Researcher: The target is the bacterial sulfur carrier protein CysO: MSVNVRIPTILRTYTGGQAEVPAEGSTLAEVIESLEKNHPGIAARVLDDQGKLRRFVNVYVNDDDVRFEQGLDTATPQGAGVSIIPAVAGG

The starting antibody Fv has heavy (HC) and light (LC) chains, each numbered sequentially: VH: EVQLLESGGGVVQPGGSLRLSCAASGFTFSTDPMNWVRQAPGRGLEWVSAISPNSVNIYYADSVKGRFTISRDNSKNTLYLQMNSLRAEDTAVYYCAKEPDYLRLLNGEGESDYWGQGTLVTVSS VL: DIVMTQSPLSLPVTPGEPASISCRSSQSLLDDDGLNLLDWYLQKPGQSPQLLIYLASYRFSGVPDRFSGSGSGTDFTLKISRVEAEDVGVYYCMQSLQYPYTFGQGTRLEIK

Co-folded model of the target and the binder:
């Protein structure tokens, strides 16, 4: 499955400044693995040391918040849009 | 403990070359983008160059483009700056620096933004 | 290139009094997620720069709460509510929105 991943500005140092990058995977977990292969360091910013999504990192697959789906097991169909969005604490 | 130790500075004539090294420890060097930043004596900070973890994305300040080459060896946890065609205006303390990890910081994971102690490069006749 | 302009460049302060440093960028540093890619560094005499404030308003770990950052877009402020002798040094703002990363000229804070 080929998907497009939207990268927040604070992670674009890992993607050469690209706001969107292609990735491969049939689940979000596989998509993150694909991102790490091509953009080393990015998985450690999105996942904690137990391999779970960090608490203040939101991920959407076609506008669905994966925390209300199957989390990292959420399906990523062909052409899906995946968005990584930092949770902003009030300031 | 994160540590960054620069070396290779010295005195060189205009047109000469130097290679700076930065030995890294206390973090996973291979997954972090790295930077060189310099400071001329009595002057402000100037970003010089950056390199991505896999060396695919490399950036230079216009003032050094074509003369300096940044590189890294992840198997040795070492960052390099090859400086050629040196000019008097390249005289500075050169720092190697790891960038703030904003997502870890926002999530309350107190990873440091870390700079080495710097190494002095003097370009004079 | 994004030009970062600081004022004042020299800031003599009486101990115990507040201090305020302005930083202006030539274009907005606000990203689509509502974050301002603006950091503040302090370089104490004889030392390497150290991070004080990240993303305009967040204090780095161990930074005293007398330091605060504010602002958005193109106008940013660093405030020290009560200056102490240990706060002496040069303060820099830096944008990390895009390469090349750029610094303000620096503000030298001194005890008068």
């Amino acid at each position: 499955m080929s998907v497009n991943v939207r990268i927040p500005t604070i992670l674009r140092t890992y993607t050469g400044g690209q706001a969107e990058v292609p990735a491969e995977g049939s689940t979000l977990a596989e998509v993150i693995e694909s991102l790490e292969k091509n953009h080393p360091g990015i998985a450690a910013r999105v996942l904690d040391d137990q391999g779970k999504l960090r608490r203040f990192v939101n991920v959407y697959v076609n506008d669905d918040d994966v925390r209300f789906e199957q989390g990292l097991d959420t399906a990523t169909p062909q052409g899906a849009g995946v968005s990584i969005i930092p949770a902003v604490a009030g300031g | 403990e994160v540590q960054l130790l620069e070396s290779g500075g010295g005195v060189v004539q205009p047109g000469g070359s130097l290679r700076l090294s930065c030995a890294a420890s206390g973090f996973t060097f291979s997954t972090d983008p790295m930077n060189w930043v310099r400071q001329a004596p009595g002057r402000g900070l100037e970003w010089v160059s950056a390199i991505s973890p896999n060396s695919v994305n490399i950036y230079y300040a216009d003032s050094v483009k074509g003369r300096f080459t940044i590189s890294r060896d992840n198997s040795k946890n070492t960052l390099y700056l090859q400086m050629n065609s040196l000019r008097a205006e390249d005289t500075a303390v050169y720092y190697c620096a790891k960038e703030p990890d904003y997502l870890r910081l926002l999530n309350g994971e107190g990873e440091s933004d870390y700079w080495g102690q710097g190494t002095l490069v003097t370009v004079s006749s | 290139d994004i030009v970062m302009t600081q004022s004042p460049l020299s800031l003599p302060v009486t101990p115990g009094e507040p201090a305020s440093i302005s930083c202006r960028s030539s274009q907005s540093l606000l990203d689509d997620d509502g974050l301002n890619l603006l950091d503040w560094y302090l370089q104490k005499p004889g030392q390497s720069p150290q991070l004080l404030i990240y993303l305009a308003s967040y204090r780095f770990s161990g930074v005293p709460d007398r330091f605060s950052g504010s602002g958005s877009g193109t106008d940013f402020t660093l405030k020290i509510s009560r200056v102490e002798a240990e706060d002496v040094g040069v303060y820099y703002c830096m944008q990390s929105l895009q390469y090349p990363y750029t610094f303000g000229q620096g503000t030298r804070l001194e005890i008068k």

Modeller: All structures and binding effects here are computed predictions, not measurements.

Researcher: If the binder carries HC Asn57 to Ile and LC Asp33 to Tyr, does predicted binding get stronger?

Modeller: No, it weakens sharply. Ile57 lies against target Thr15 and Gly16 but loses asparagine's hydrogen bond to the Gly16 backbone. Tyr33 adds packing but trades a salt bridge to target Arg6 for a hydrogen bond, while LC Asp32 takes over the bridge. Either replacement could be responsible.

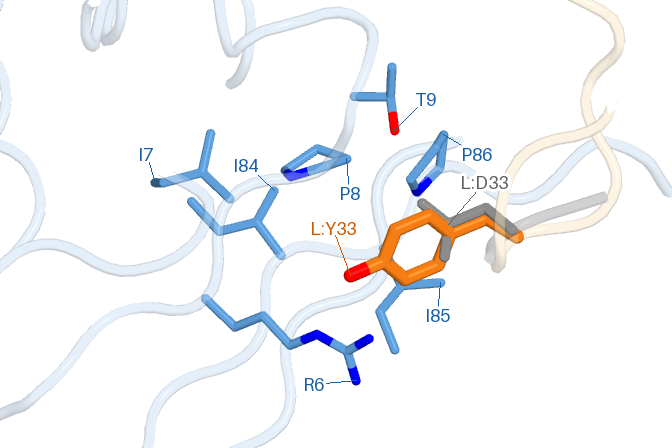
LC Asp33 to Tyr near target Arg6, Pro8, Ile85 and Pro86, with the old side chain gray, the new one orange and target residues blue. Dashes in these pictures mark polar contacts in a single prediction; the description keeps to bonds found in a majority of the models.

Researcher: How would you describe the impact of HC Asn107 to Phe with LC Asp31 to His?

Modeller: Strongly negative, the predictions suggest. Asn107 sits against target Arg54 and Phe56, hydrogen bonding to the latter's backbone, and Asp31 touches target Thr9. The variant has no reliable modelled placement, so contacts cannot explain the loss.

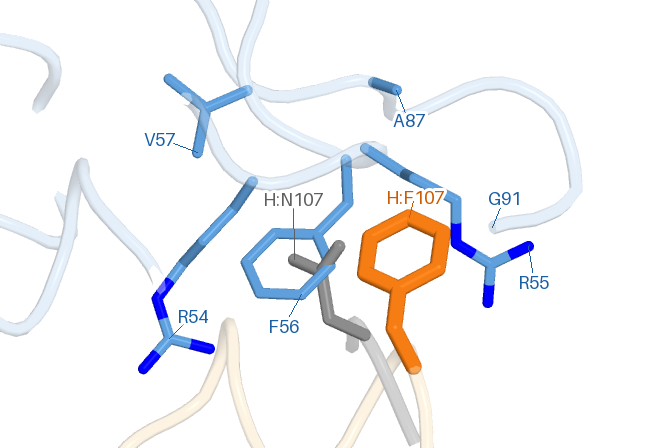
HC Asn107 to Phe near target Arg54, Arg55 and Phe56.

Researcher: Is HC Asn107 to Ser alone an upgrade or a downgrade?

Modeller: A predicted upgrade, and it becomes the parent sequence. Serine gives up the hydrogen bond and only grazes the target. However, HC Arg104 gains a salt bridge to target Asp49, and HC Thr31 a backbone hydrogen bond to target Arg45. A smaller residue may let the third HC loop settle better.

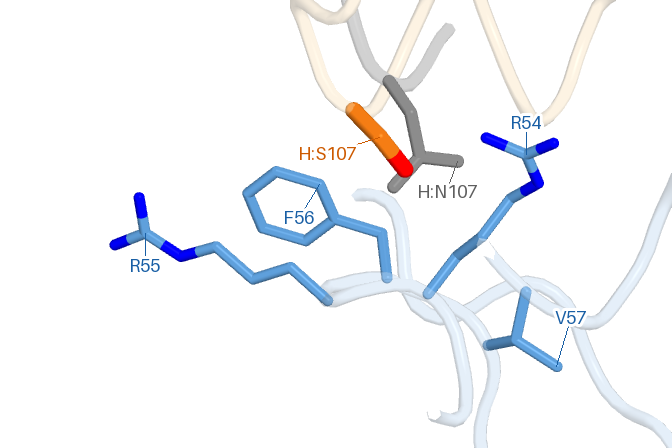
HC Asn107 to Ser near target Arg54, Arg55 and Phe56.

Researcher: Judge HC Tyr59 to Asp, HC Arg104 to Lys and LC Asp33 to Gly together: does binding drop?

Modeller: Yes, it is predicted to drop. Lys104 still lies against target Arg54 but loses the Asp49 bridge. Gly33 has no side chain to pair with target Arg6, and Asp59 loses a faint contact with target Gly16. The missing charge pairs are plausible causes.

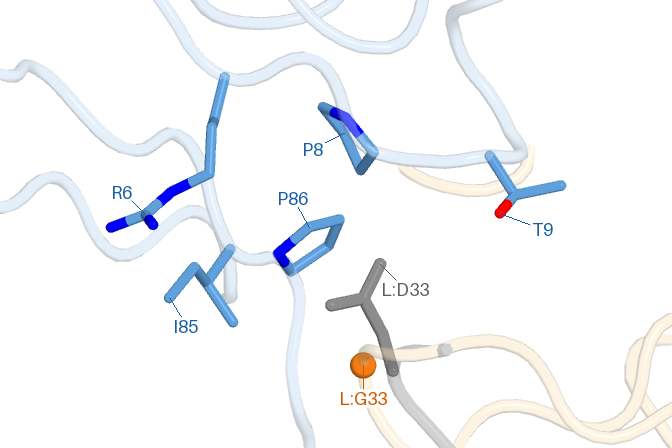
LC Asp33 to Gly near target Arg6 and Pro86.

Researcher: Is it correct that HC Pro53 to Leu with HC Glu109 to Tyr outperforms the parent sequence?

Modeller: Incorrect; it is predicted to underperform badly. Leu53 covers target Tyr14 and Pro40 as proline does, but Tyr109 loses glutamate's salt bridge to target Arg54 and finds no lasting contact. The HC Arg104 bridge also goes. Lost charge pairing or a loop reshaped without proline could be the reason.

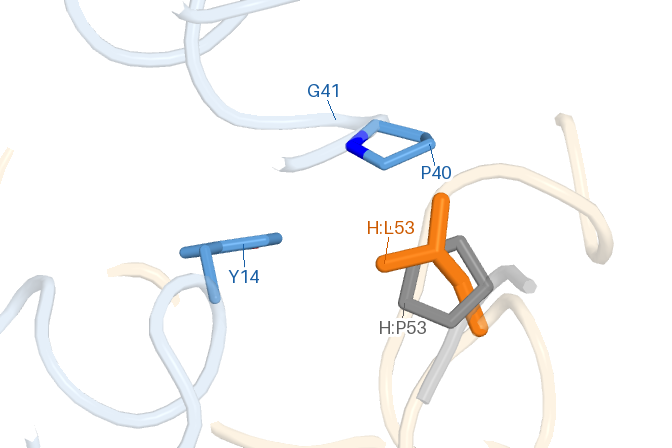
HC Pro53 to Leu near target Tyr14 and Pro40.

Researcher: Would LC Asp32 to Glu strengthen binding?

Modeller: No, predicted binding stays about the same, so the parent sequence stands. Aspartate pairs with target Arg12. The longer glutamate also reaches target Arg6 and hydrogen bonds to Thr9, without evident benefit.

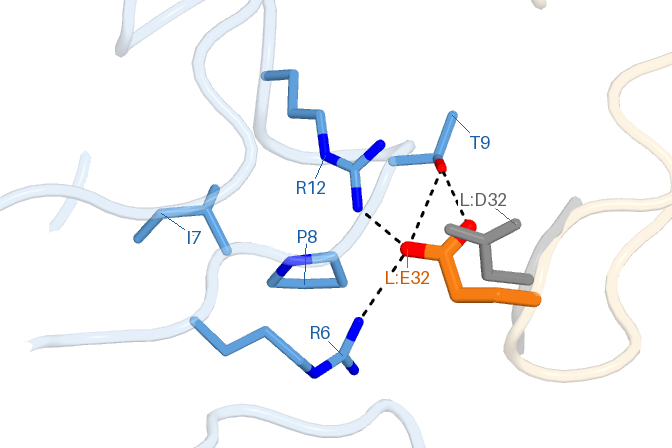
LC Asp32 to Glu near target Arg6, Thr9 and Arg12.

Researcher: What is the impact of LC Asp32 to Trp?

Modeller: Strongly negative, by prediction. Tryptophan rests against target Arg6 and Ile85, but the Arg12 bridge disappears, as does neighbouring LC Asp33's bridge to Arg6. Since glutamate is tolerated, this arginine-rich patch seems to prefer negative charge to aromatic bulk.

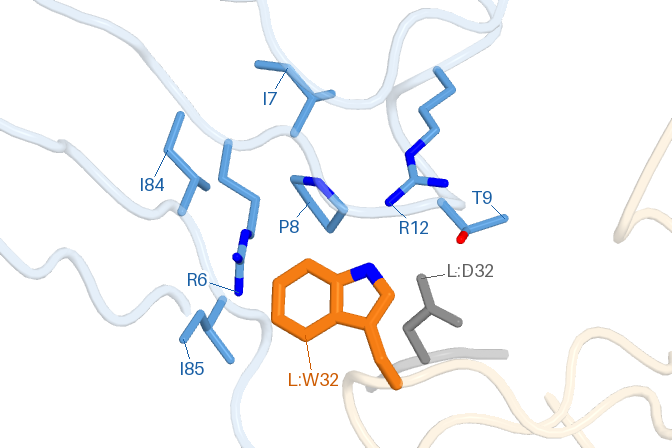
LC Asp32 to Trp near target Arg6, Arg12 and Ile85.

Researcher: Is HC Tyr59 to Thr an upgrade or a downgrade?

Modeller: Neither; it is a predicted sideways move and is not kept. Tyrosine only brushes target Gly16 in this parent sequence, so threonine's lack of contact probably costs little.

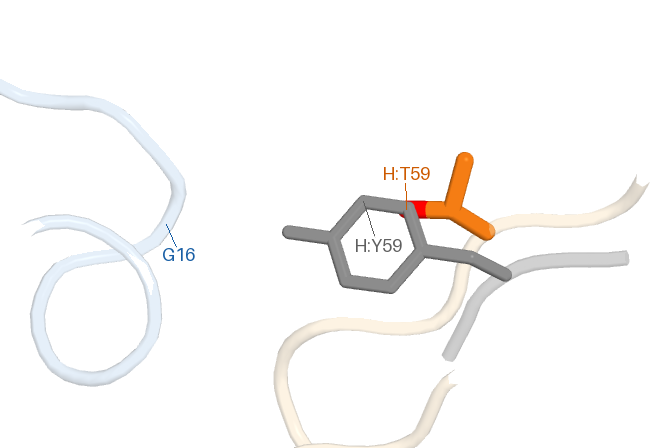
HC Tyr59 to Thr near target Gly16.

Researcher: Does binding drop with HC Pro33 to Leu, HC Asp101 to Glu and LC Asp31 to Asn?

Modeller: Yes, modelled binding drops. Leu33 adds target Thr13 to proline's Tyr14 contact, and Asn31 still touches target Thr9. Glu101 keeps the salt bridge to target Arg45 but no longer packs against it, while HC Arg104 loses target Asp49 and approaches the like-charged Arg45. No single replacement can be blamed.

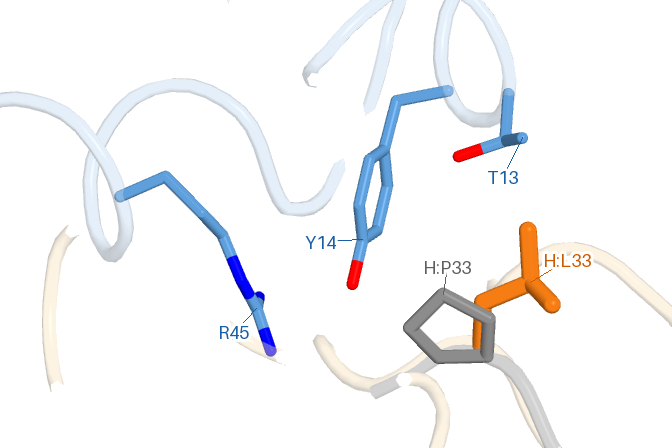
HC Pro33 to Leu near target Thr13 and Tyr14.

Researcher: Would it be correct to say HC Leu103 to Lys beats the parent sequence?

Modeller: Incorrect; it falls far behind in the predictions. Leucine nestles among target Ile10, Leu11, Arg45, Val57 and Pro86, whereas the lysine design has no dependable docked structure. Burying a positive charge in a largely hydrophobic pocket beside an arginine is probably costly.

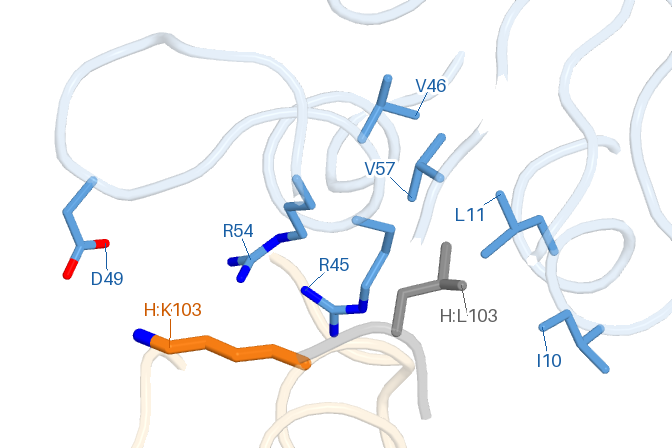
HC Leu103 to Lys near target Ile10, Leu11, Arg45 and Val57.

Researcher: With HC Thr31 to Glu and HC Asn57 to Tyr, does binding get stronger?

Modeller: Yes, it is predicted to strengthen, and both enter the parent sequence. Glu31 keeps threonine's contacts with target Gly41 and Arg45. Where Asn57 now only skims the surface, tyrosine lies across target Tyr14, Thr15 and Gly16 and hydrogen bonds to Gln18. That coverage may explain the gain, despite losing the HC Arg104 bridge, though neither replacement is tested alone.

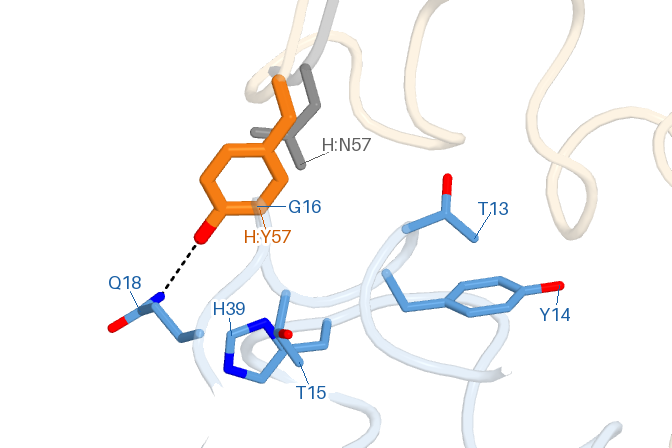
HC Asn57 to Tyr near target Tyr14, Thr15, Gly16 and Gln18.

Researcher: How would you describe the effect of HC Asp32 to Leu with LC Leu35 to Arg?

Modeller: Negative, most likely. Leu32 cannot keep the salt bridge to target Arg45. Arg35 exchanges hydrophobic packing on target Ile10, Pro86 and Val88 for a hydrogen bond to the Ala87 backbone, probably a poor trade on a nonpolar surface.

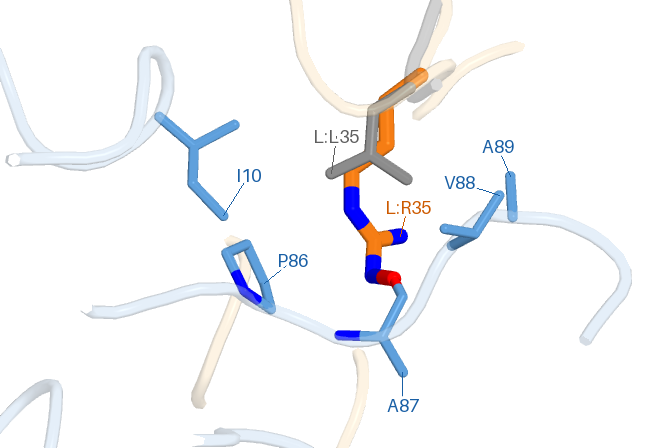
LC Leu35 to Arg near target Ile10, Pro86, Ala87 and Val88.

Researcher: Upgrade or downgrade: HC Tyr102 to Phe with LC Ser57 to Thr?

Modeller: Neither is predicted, and the parent sequence stays. Both rings at HC 102 rest on target Ile10, so the hydroxyl looks dispensable. LC Thr57 loses only a marginal contact with target Gly91.

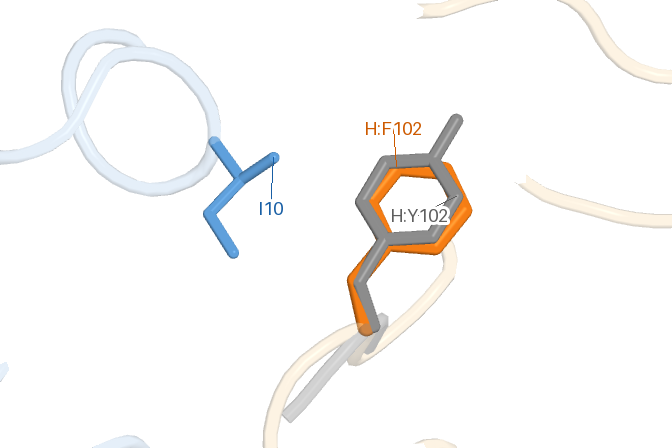
HC Tyr102 to Phe near target Ile10.

Researcher: Judge HC Asp32 to Pro with LC Leu35 to Ile: does binding fall?

Modeller: No, it is expected to hold steady, and neither is kept. Ile35 preserves leucine's hydrophobic contacts. Pro32 loses the bridge to target Arg45, but HC Glu31 forms one instead, perhaps compensating.

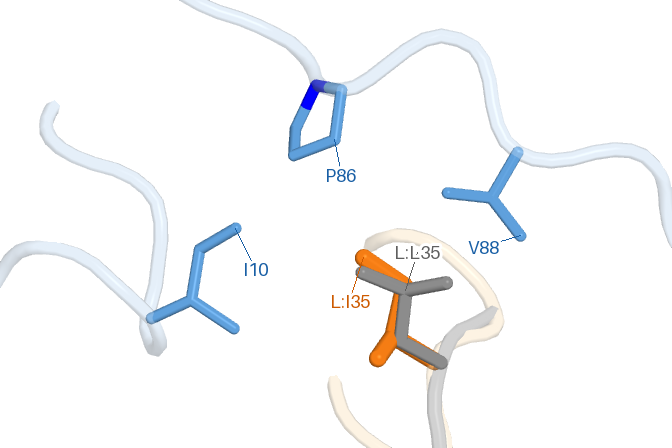
LC Leu35 to Ile near target Ile10, Pro86 and Val88.

Researcher: Is it correct that HC Tyr57 to Met with HC Ser107 to Arg outperforms the parent sequence?

Modeller: Incorrect; its predicted binding is far weaker. Of tyrosine's contacts, Met57 retains only target Gly16. Arg107 touches target Arg54 and Phe56 more closely than serine does, but brings two positive charges together. Lost coverage and repulsion may both contribute.

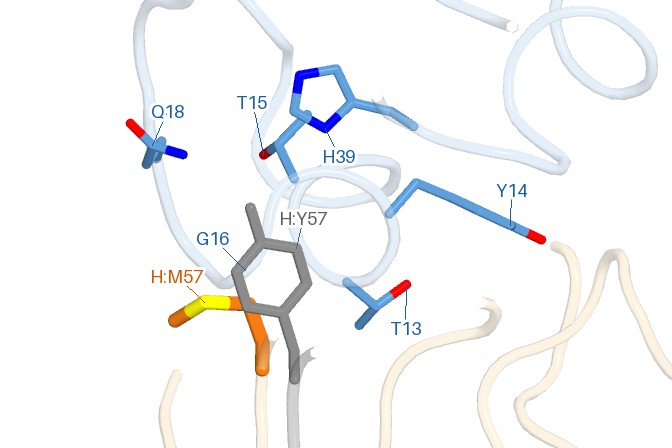
HC Tyr57 to Met near target Tyr14, Thr15, Gly16 and Gln18.

Researcher: Would HC Arg104 to Asp, LC Asp33 to Leu and LC Leu55 to Ile together strengthen binding?

Modeller: No, modelled binding weakens greatly, although Asp104 turns a like-charge contact with target Arg54 into a salt bridge. Leu33 touches target Ile85 and Pro86 but loses the Arg6 bridge, and Ile55 loses a faint contact with target Ile10. LC Leu35 also slips off Ile10 and Pro86. These losses may outweigh the new pairing.

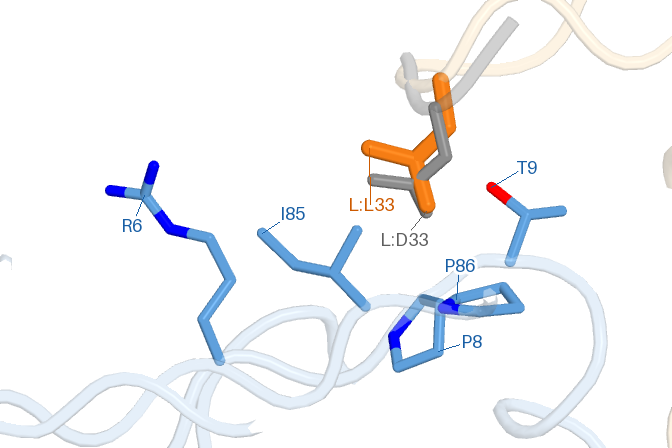
LC Asp33 to Leu near target Arg6, Ile85 and Pro86.

Researcher: What is the impact of HC Asp32 to Glu, HC Pro33 to Leu and LC Asp32 to Glu?

Modeller: Positive, most likely, and all three join the parent sequence. HC Glu32 keeps the bridge to target Arg45, and Leu33 keeps contact with target Thr13 and Tyr14. LC Glu32 pairs with target Arg6 and Arg12, which aspartate only grazes here, and hydrogen bonds to Thr9. HC Tyr57 adds a hydrogen bond to target His39. LC Glu32 alone is neutral in an earlier parent sequence, so the credit stays with the combination.

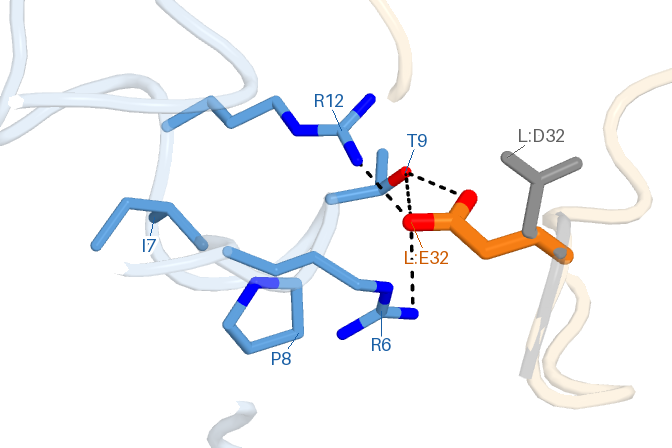
LC Asp32 to Glu near target Arg6, Thr9 and Arg12.

Researcher: Is HC Tyr57 to Phe with LC Leu97 to Ile an upgrade or a downgrade?

Modeller: Neither; predicted binding is on par, so both are left out. Phe57 loses the hydrogen bonds to target Gln18 and His39 but still covers Tyr14 through Gly16, suggesting the ring matters more than the hydroxyl. Either residue at LC 97 only brushes target Thr9.

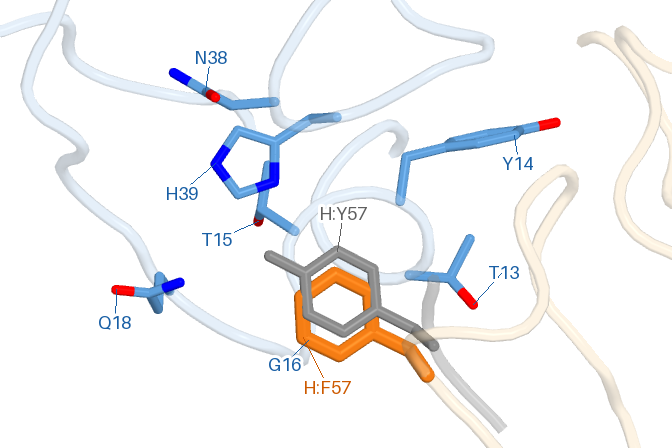
HC Tyr57 to Phe near target Tyr14, Gly16, Gln18 and His39.

Researcher: Which design is best overall?

Modeller: The one combining HC Glu31, Glu32, Leu33, Tyr57 and Ser107 with LC Glu32, predicted to bind far better than the start: VH: EVQLLESGGGVVQPGGSLRLSCAASGFTFSEELMNWVRQAPGRGLEWVSAISPNSVYIYYADSVKGRFTISRDNSKNTLYLQMNSLRAEDTAVYYCAKEPDYLRLLSGEGESDYWGQGTLVTVSS VL: DIVMTQSPLSLPVTPGEPASISCRSSQSLLDEDGLNLLDWYLQKPGQSPQLLIYLASYRFSGVPDRFSGSGSGTDFTLKISRVEAEDVGVYYCMQSLQYPYTFGQGTRLEIK

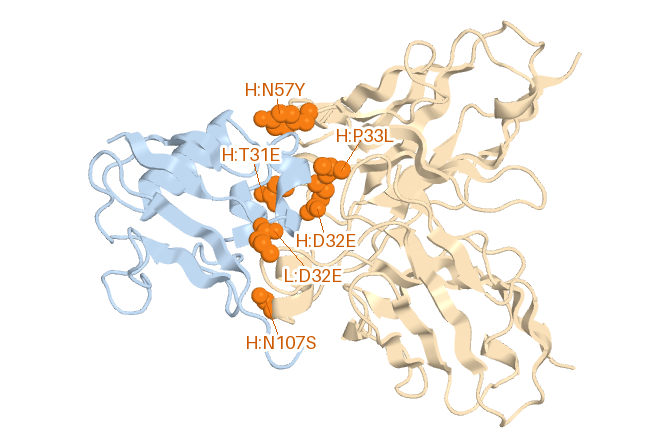
The final complex, with the target pale blue, the binder pale orange and side chains that differ from the start as orange spheres.

Researcher: What does CysO want from a binder?

Modeller: The predictions favor a hydrophobic centre ringed by acids. HC Leu103 fills the pocket around target Ile10, supported by an aromatic at HC 102 and leucine or isoleucine at LC 35. Acids at LC 32 and 33 meet target Arg6 and Arg12, those at HC 32 and 101 meet Arg45, and HC Glu109 meets Arg54. An aromatic ring at HC 57 and a small residue at HC 107 are also favored.

The clearest things to avoid are lysine at HC 103 and tryptophan at LC 32. Designs with arginine at LC 35, bulk at HC 107 or no acid at LC 33 also fare worse in the predictions, though always alongside other replacements.